Engineer: The target is a HicA family toxin of a type II toxin-antitoxin system from a Planctomycetota bacterium: MNRRDKLLQKMRNSPTGVRFTEVVSLLHHEGFVLFNRRGSHCTFHRADGRTLTIVRPHGSRNTCHPADIRKLLEALER

The starting antibody Fv is: VH: QVQLQESGPGLVKPSETLSLTCAVSGYSISSLYLSGWIRQPPGKGLEWIGSIFQRGNTSYNPSLKSRVTISVDTSKNQFSLKLSSVTAADTAVYYCAGETIDITALGNWGQGTLVTVSS VL: QSVLTQPPSVSAAPGQKVTISCSGSSSNIGSDYVSWYQQLPGTAPKLLIYDNNERPSGIPDRFSGSKSGTSATLGITGLQTGDEADYYCGTFDDGNAWVFGGGTKLEIK

In silico complex, binder last:
């Protein structure tokens, strides 16, 4: 199983344990680029017009909110 | 982890173009949120020159904008600065710096290179 | 003129505490996270504090940061002679430009 599929499997099975760096890595592989960053809000764009905003965790927490993982999975499945 | 190193001529004649390159290692330049140039005249503070963003757009200091070009070469994992029509006021230590996506800060700096503009 | 305002210098004795202020506006400190940089004599700036109050790995907890409205503060406790440096605040403004303070020279007496 390649890294992309491992990350997707983790996101589906353990959404509370997904690190922000893992989200960024997957989005990069999927052709997204960081379009804008303001405070904790990171907005990603893909050439086909898809957009996605992920909240970057703060402090010692390094995992994303599960709701953002759901939004990511939905954006990839469209 | 991410390491940046400036290179280029240390002496530039007035009216010519200052040209510097920043080599990025330990990380892909295409994964940085931005790659930027900052300068520091001797004995003075930091001055942001400009940045090139992950998506390829640029932002420049308004006071330098007409003379500045920043570009990236992803195949060499490098980015560059060109500053045209230099004068003695452009004498400074020039730093390249990078910002990763996971923090809002210039987390990675080169060691700096002094550029002197003199006849 | 620097976009962000810092005192030109501060001084204190070893073991004491110092704070360094950084004043900006709604378009910069009010719109994004603040970071702080330490520049030891003859060296490149080094990230000291990011995201207003977070420390990179290797930065001891005697360095702290805070932000309120359009102002930010760097705190340094337990001052050591090796802390003698220039300190800069910086932020990413609402026009996608990095802006810095003028720098504060910390002298250890």
């Amino acid at each position: 199983m390649n890294r992309r599929d491992k990350l997707l499997q983790k996101m589906r099975n353990s959404p509370t344990g997904v690190r922000f760096t893992e989200v960024v890595s997957l989005l990069h592989h999927e052709g997204f680029v960081l379009f804008n960053r303001r405070g904790s809000h990171c907005t990603f764009h893909r050439a086909d017009g898809r957009t996605l905003t992920i909240v970057r965790p703060h402090g010692s927490r390094n995992t994303c909110h599960p709701a953002d993982i759901r939004k990511l999975l939905e954006a990839l499945e469209r | 982890q991410v390491q940046l190193q400036e290179s280029g001529p240390g002496l530039v004649k007035p009216s010519e173009t200052l040209s510097l390159t920043c080599a990025v290692s330990g990380y892909s330049i295409s994964s940085l949120y931005l790659s930027g140039w900052i300068r520091q005249p001797p004995g003075k503070g930091l001055e942001w020159i400009g940045s090139i963003f992950q998506r390829g757009n640029t932002s420049y200091n308004p006071s330098l904008k007409s003379r500045v070009t920043i570009s990236v070469d992803t195949s060499k994992n490098q980015f560059s600065l060109k500053l045209s029509s230099v004068t003695a006021a452009d004498t400074a230590v020039y730093y390249c710096a990078g910002e990763t996506i996971d923090i809002t800060a210039l987390g990675n700096w080169g060691q700096g290179t002094l550029v002197t503009v003199s006849s | 003129q620097s976009v962000l305002t810092q005192p030109p210098s501060v001084s204190a004795a070893p073991g004491q505490k110092v704070t360094i202020s950084c004043s900006g506006s709604s378009s910069n400190i009010g719109s994004d996270y603040v970071s702080w940089y330490q520049q030891l004599p003859g060296t490149a700036p080094k990230l000291l504090i990011y995201d207003n109050n977070e420390r990179p790995s290797g930065i001891p907890d005697r360095f702290s940061g805070s932000k309120s409205g359009t102002s930010a503060t760097l705190g340094i406790t337990g001052l050591q002679t090796g802390d003698e440096a220039d300190y800069y605040c910086g932020t990413f403004d609402d026009g996608n430009a990095w802006v810095f303070g003028g720098g504060t020279k910390l002298e250890i007496k």

How does it sit?

Analyst: All structures and outcomes here are model predictions, untested by experiment. H: and L: mark the heavy and light chains, each numbered sequentially; unprefixed residues are the target's. The heavy chain covers Phe20, Val24, Leu34 and Phe35, while H:Glu99, L:Asp32 and L:Asp51 form salt bridges with Arg37, Arg38 and Arg56, respectively. Each variant is compared with the template, the best design so far.

Engineer: What about H:p.Arg55Trp, H:p.Asp102Glu and L:p.Glu54His? The original residues contact Phe35, Phe20 and Arg56, and Gly59, respectively.

Analyst: The set is predicted to be severely damaging. No reliable pose emerges, leaving the cause open.

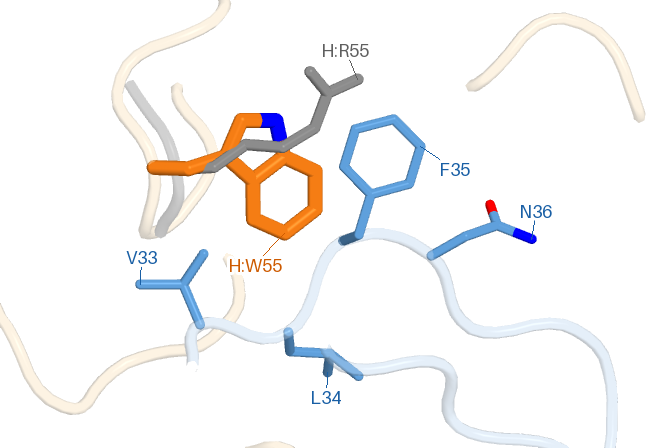
H:p.Arg55Trp near Leu34 and Phe35, with old side chains gray, new ones orange and target residues blue. Here and below, any dashes link polar atoms that lie close in one sampled model; the text goes by what most predictions agree on, which may be fewer bonds.

Engineer: And H:p.Tyr33Phe, H:p.Ile103Phe and L:p.Asn96Ser? The tyrosine lies against Leu34 and, like the isoleucine's backbone, hydrogen-bonds to Arg37; the asparagine bonds to Arg38.

Analyst: This ranks better and becomes the template. H:Phe33 nestles among Phe20, Val24, Leu34 and Phe44, H:Phe103 grazes Arg56, and L:Ser96 has no consistent partner. Losing the hydroxyl plausibly suits that hydrophobic patch, though the changes share the credit.

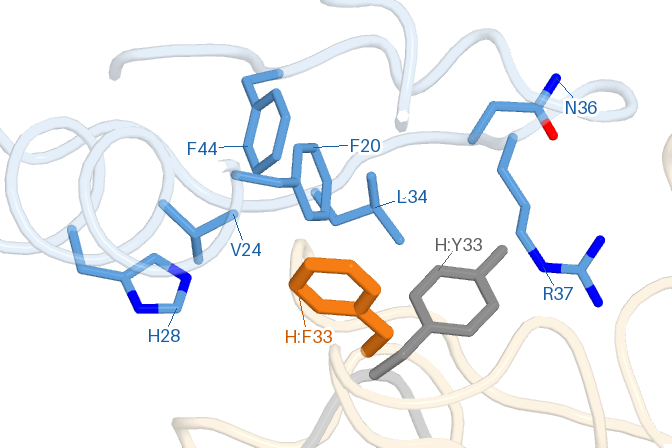
H:p.Tyr33Phe with Phe20, Val24, Leu34 and Phe44.

Engineer: Next come H:p.Phe103Ile, H:p.Thr104Asp and L:p.Phe92Arg. H:Phe103 grazes Arg56, H:Thr104 hydrogen-bonds to it, and both H:Thr104 and L:Phe92 rest against Arg37.

Analyst: They rank far worse, with no dependable pose. Arginine beside Arg37 might be repelled, but that is conjecture.

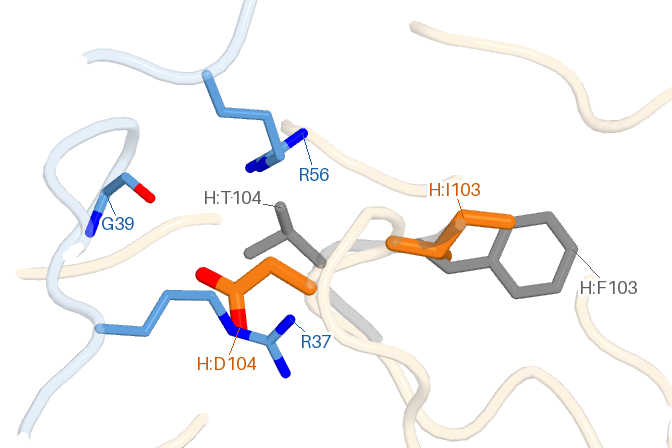
H:p.Thr104Asp and H:p.Phe103Ile near Arg37 and Arg56.

Engineer: What of H:p.Phe103Tyr, L:p.Phe92Tyr and L:p.Gly95His? The phenylalanines meet Arg56 and Arg37, and the glycine skims Asn36 through Arg38.

Analyst: These are predicted to impair binding severely. Although both rings are retained, the pose is uncertain, so contacts offer no explanation.

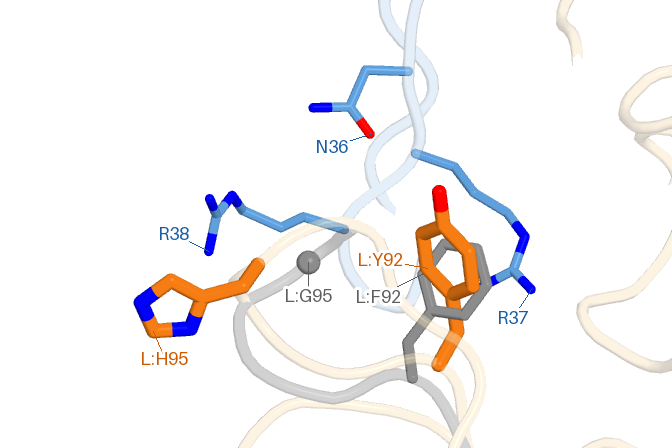
L:p.Phe92Tyr and L:p.Gly95His near Asn36, Arg37 and Arg38.

Engineer: Consider H:p.Gln54Glu with L:p.Gly95Ala. The glutamine hydrogen-bonds to His28 and the Leu34 backbone, packing against both residues and Val33; the glycine skims Asn36 through Arg38.

Analyst: The pair ranks worse. Glutamate keeps both bonds but loses the His28 and Val33 packing, and alanine only brushes Arg38. A charge may fit this partly nonpolar site less well.

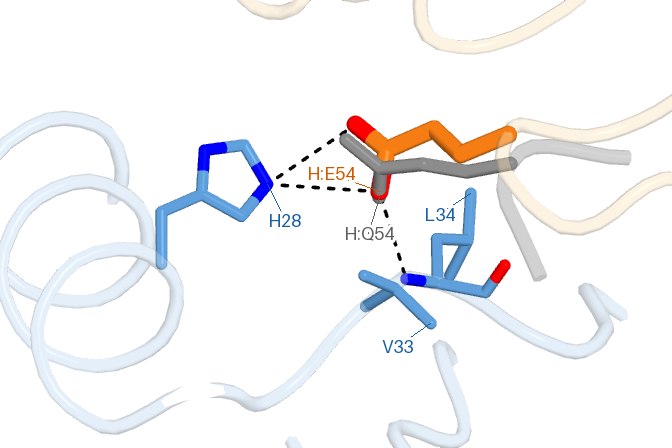
H:p.Gln54Glu with His28, Val33 and Leu34.

Engineer: How about H:p.Arg55Tyr, H:p.Asp102Tyr and L:p.Tyr33Arg? H:Arg55 contacts Val33 through Phe35 and His45, H:Asp102 bonds to Arg56 through its backbone, and L:Tyr33 covers Gly39, Ser40 and His58.

Analyst: The prediction is heavily damaging. H:Tyr55 retains only Phe35, while H:Tyr102 adds Phe20, Thr21 and Val24. L:Arg33 bonds to the backbone of Arg56 and Pro57 but brings positive charge near Arg56. Repulsion and lost strand contacts may both contribute.

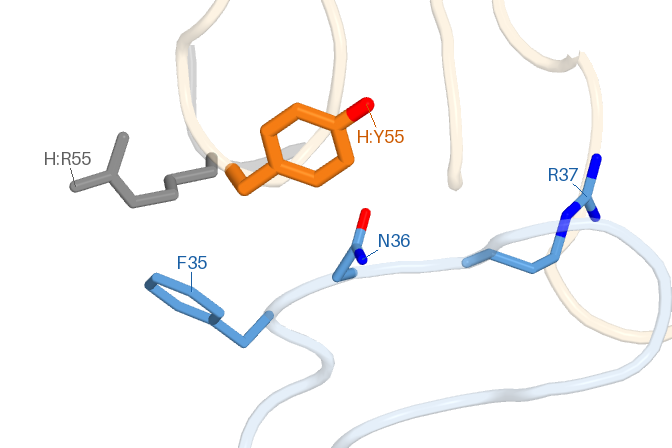
H:p.Arg55Tyr near Phe35, Asn36 and Arg37.

Engineer: And H:p.Gln54His, L:p.Tyr33Phe and L:p.Glu54Lys? These positions currently touch His28, Val33 and Leu34; Gly39, Ser40 and His58; and Gly59.

Analyst: That variant ranks much worse and lacks a trustworthy pose. Swapping an acid for lysine may be unfavorable against such a basic target.

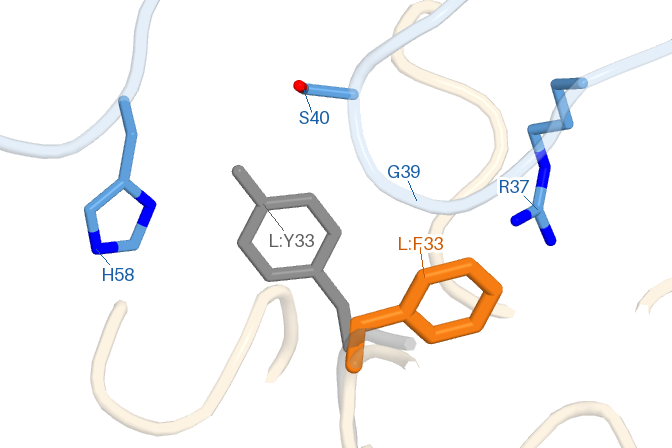
L:p.Tyr33Phe near Gly39, Ser40 and His58.

Engineer: Take H:p.Gln54Leu, H:p.Phe103Ile and L:p.Phe92Arg. The glutamine bonds to His28 and Leu34, while the phenylalanines meet Arg56 and Arg37.

Analyst: Together they are predicted to impair binding. Leucine loses the hydrogen bonds and scarcely reaches His28. H:Ile103 makes a backbone bond to Arg37, but L:Arg92 puts a like charge beside it. Lost bonds and repulsion probably outweigh the gain.

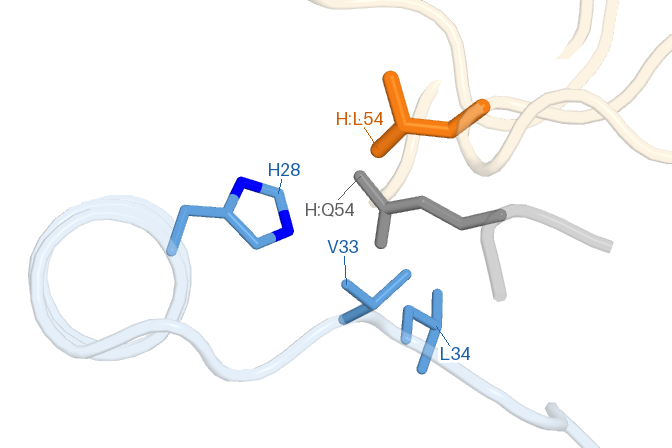
H:p.Gln54Leu with His28, Val33 and Leu34.

Engineer: What happens with H:p.Asp102Tyr, L:p.Tyr33Ser and L:p.Gly95Gln? The aspartate's backbone bonds to Arg56, the tyrosine covers Gly39, Ser40 and His58, and the glycine skims Asn36 through Arg38.

Analyst: They are predicted to be advantageous and form the new template. H:Tyr102 has no stable contact, L:Ser33 brushes Pro57 and His58, and L:Gln95 brushes Arg38. However, the pose shifts, pairing the backbones of L:Ser31 and Ser40 and packing H:Thr104 against Arg56. The smaller serine may allow this reseating.

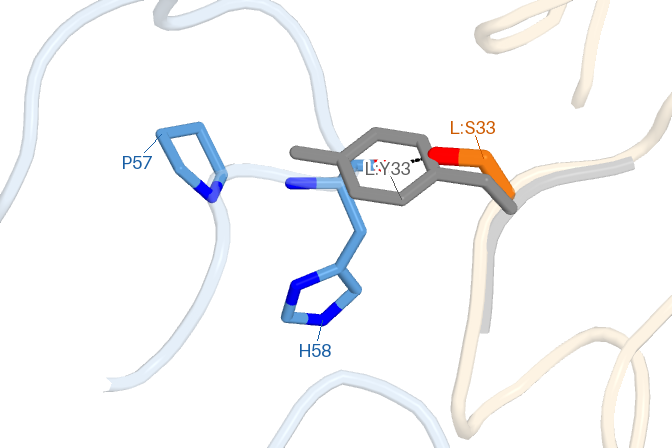
L:p.Tyr33Ser near Pro57 and His58.

Engineer: Now H:p.Glu99Pro, H:p.Ile101Glu and H:p.Thr104Asp? The glutamate forms a salt bridge with Arg37, the isoleucine touches Val24, and the threonine touches Arg56.

Analyst: This ranks far worse, without a credible pose. Removing the salt bridge and placing charge by Val24 are both plausible costs.

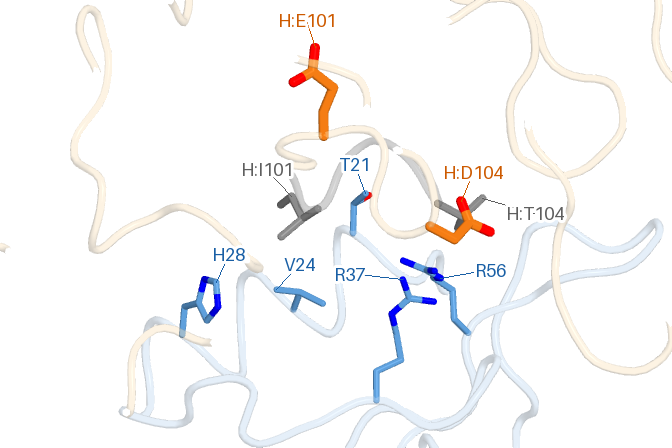
H:p.Thr104Asp and H:p.Ile101Glu near Val24, Arg37 and Arg56.

Engineer: Suppose we take H:p.Phe103Ser, L:p.Ser33Gly and L:p.Phe92Leu. H:Phe103 grazes Arg56, L:Ser33 brushes Pro57 and His58, and L:Phe92 rests against Arg37.

Analyst: Binding is predicted to be greatly impaired. The pose moves, H:Ser103 and L:Leu92 hardly reach Arg37, and L:Gly33 just skims Gly39. H:Phe33 also loses Val24 and Phe44, suggesting that the removed side chains help position the antibody.

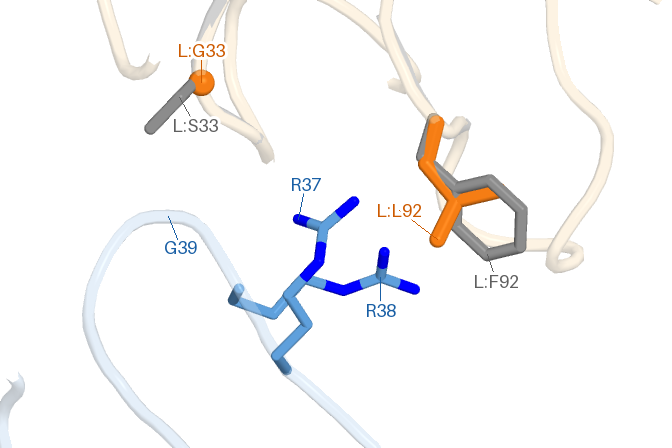
L:p.Phe92Leu and L:p.Ser33Gly near Arg37, Arg38 and Gly39.

Engineer: What about H:p.Phe53Asn, H:p.Asn57Gly and L:p.Asp32Glu? H:Phe53 lies along Phe35 through Arg37, H:Asn57 touches Phe35, and L:Asp32 forms salt bridges with Arg37 and Arg56.

Analyst: They are predicted to be very damaging, and no pose is convincing. Stripping the cover from Phe35 could be responsible, as could lengthening the bridging acid.

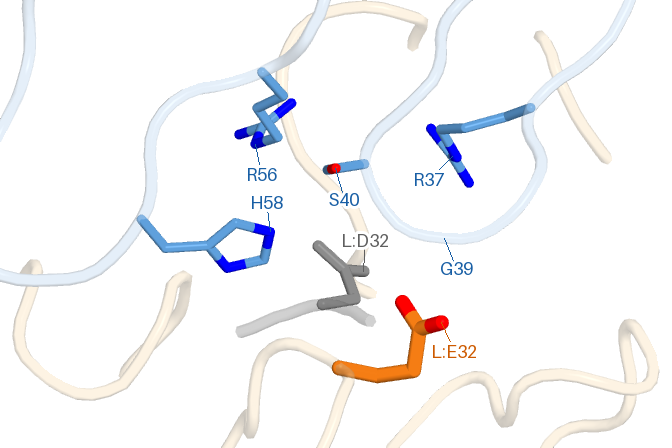
L:p.Asp32Glu near Arg37, Gly39 and Arg56.

Engineer: And H:p.Phe33Tyr, H:p.Phe103Arg and L:p.Asp94Met? H:Phe33 occupies the hydrophobic patch, H:Phe103 grazes Arg56, and the aspartate's backbone bonds to Arg38.

Analyst: The variant ranks much worse, with its placement unresolved. A hydroxyl in the patch, added positive charge or both may be to blame.

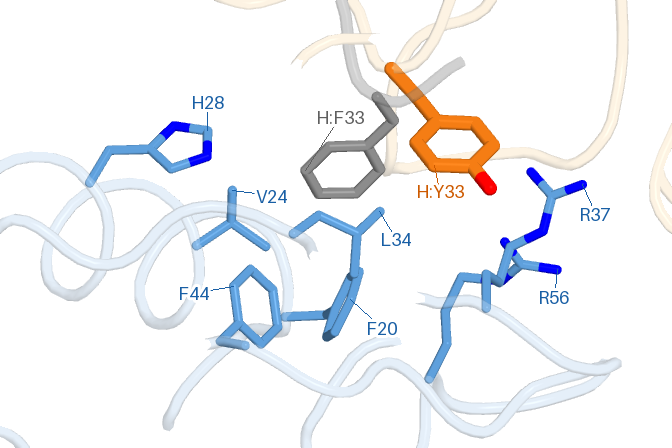
H:p.Phe33Tyr near Phe20, Val24, Leu34 and Phe44.

Engineer: How do H:p.Phe33Met and H:p.Ile101Ser fare? The phenylalanine contacts Phe20, Val24, Leu34 and Phe44, and the isoleucine contacts Val24.

Analyst: They are predicted to improve binding, so the template takes both. Methionine keeps Val24, Leu34 and Phe44, while serine lightly touches Thr21, Val24 and His28. H:Phe53 gains packing with Leu34, and H:Gln54 gains a backbone bond there. A flexible hydrophobe and a smaller neighbor may let their loop settle closer.

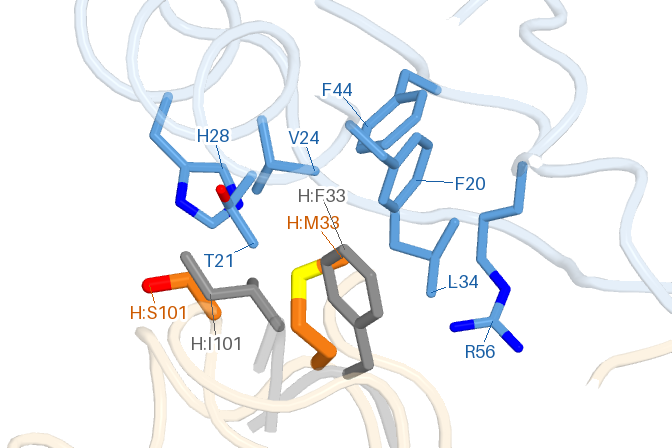
H:p.Phe33Met and H:p.Ile101Ser near Val24, Leu34 and Phe44.

Engineer: What of L:p.Ser31Ile and L:p.Asn52Lys? The serine's backbone bonds to Ser40, and the asparagine bonds to the His58 backbone.

Analyst: The pair ranks far worse. The new residues merely rest against Gly39 and Gly59, and the salt bridge from L:Asp32 to Arg37 disappears. Larger side chains probably disturb the close hydrogen bonding with these loops.

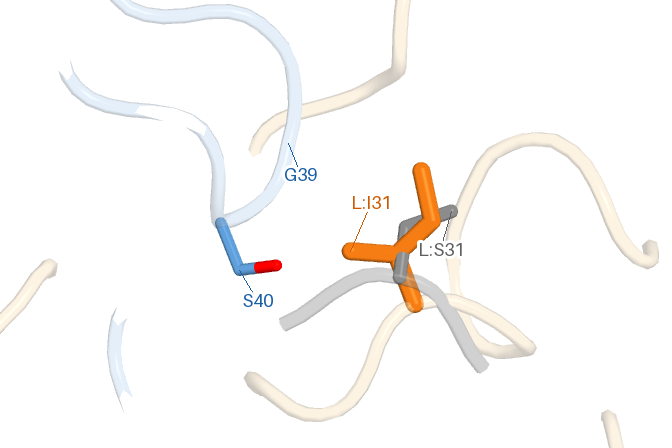
L:p.Ser31Ile with Gly39 and Ser40.

Engineer: And H:p.Thr104Asp with L:p.Gln95Gly? The threonine packs against Phe20 and Arg56 and hydrogen-bonds to Arg56; the glutamine brushes Arg38.

Analyst: This is predicted to be severely damaging, leaving no reliable pose. Earlier templates accommodate the glycine, whereas every variant with H:Asp104 loses its pose. Aspartate is therefore the likelier cause, perhaps because it cannot reproduce threonine's packing.

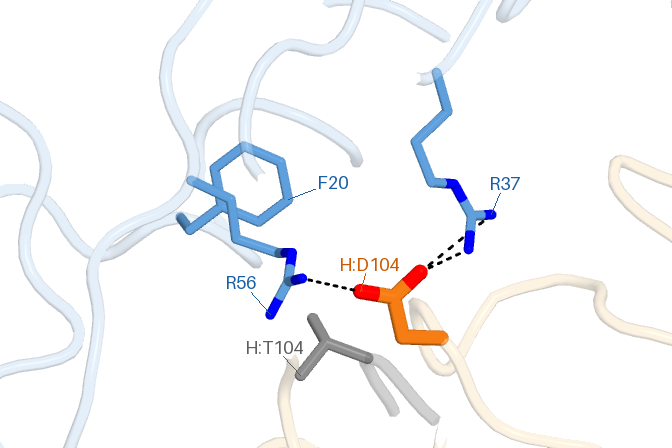
H:p.Thr104Asp near Phe20, Arg37 and Arg56.

Engineer: Which design is best overall?

Analyst: The template carrying H:p.Tyr33Met, H:p.Ile101Ser, H:p.Asp102Tyr, H:p.Ile103Phe, L:p.Tyr33Ser, L:p.Gly95Gln and L:p.Asn96Ser ranks far better than the start, with moderate confidence in its predicted interface. Its sequence is: VH: QVQLQESGPGLVKPSETLSLTCAVSGYSISSLMLSGWIRQPPGKGLEWIGSIFQRGNTSYNPSLKSRVTISVDTSKNQFSLKLSSVTAADTAVYYCAGETSYFTALGNWGQGTLVTVSS VL: QSVLTQPPSVSAAPGQKVTISCSGSSSNIGSDSVSWYQQLPGTAPKLLIYDNNERPSGIPDRFSGSKSGTSATLGITGLQTGDEADYYCGTFDDQSAWVFGGGTKLEIK

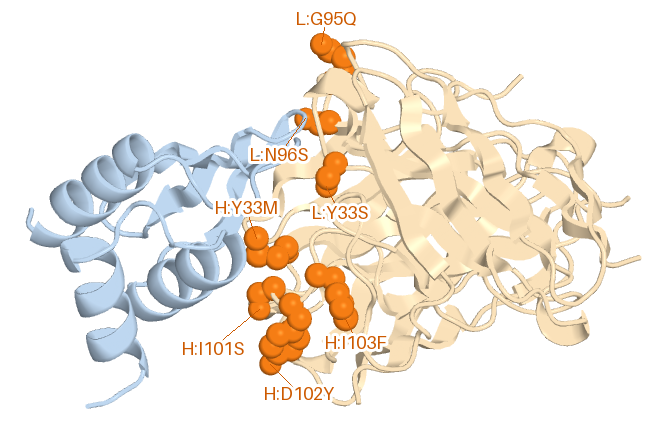
The whole final complex, with the target pale blue, the binder pale orange and changed side chains as orange spheres.

Engineer: What does this target want from a binder?

Analyst: The predictions favor a nonpolar side chain at H:33 against Val24, Leu34 and Phe44, with H:Phe53, H:Gln54 and H:Arg55 gripping the strand around Leu34 and Phe35. Arg37 and Arg56 are best met by the acids H:Glu99, L:Asp32 and L:Asp51, supported by packing from L:Phe92 and H:Thr104. Small polar residues at L:31, L:33 and L:52 suit Ser40, Arg56 and His58. H:Phe103 seems worth keeping despite little direct contact.

The predictions disfavor new positive charges near the arginines, aspartate at H:104 and bulk at L:31. Every variant combines changes, so each single-position preference remains an inference.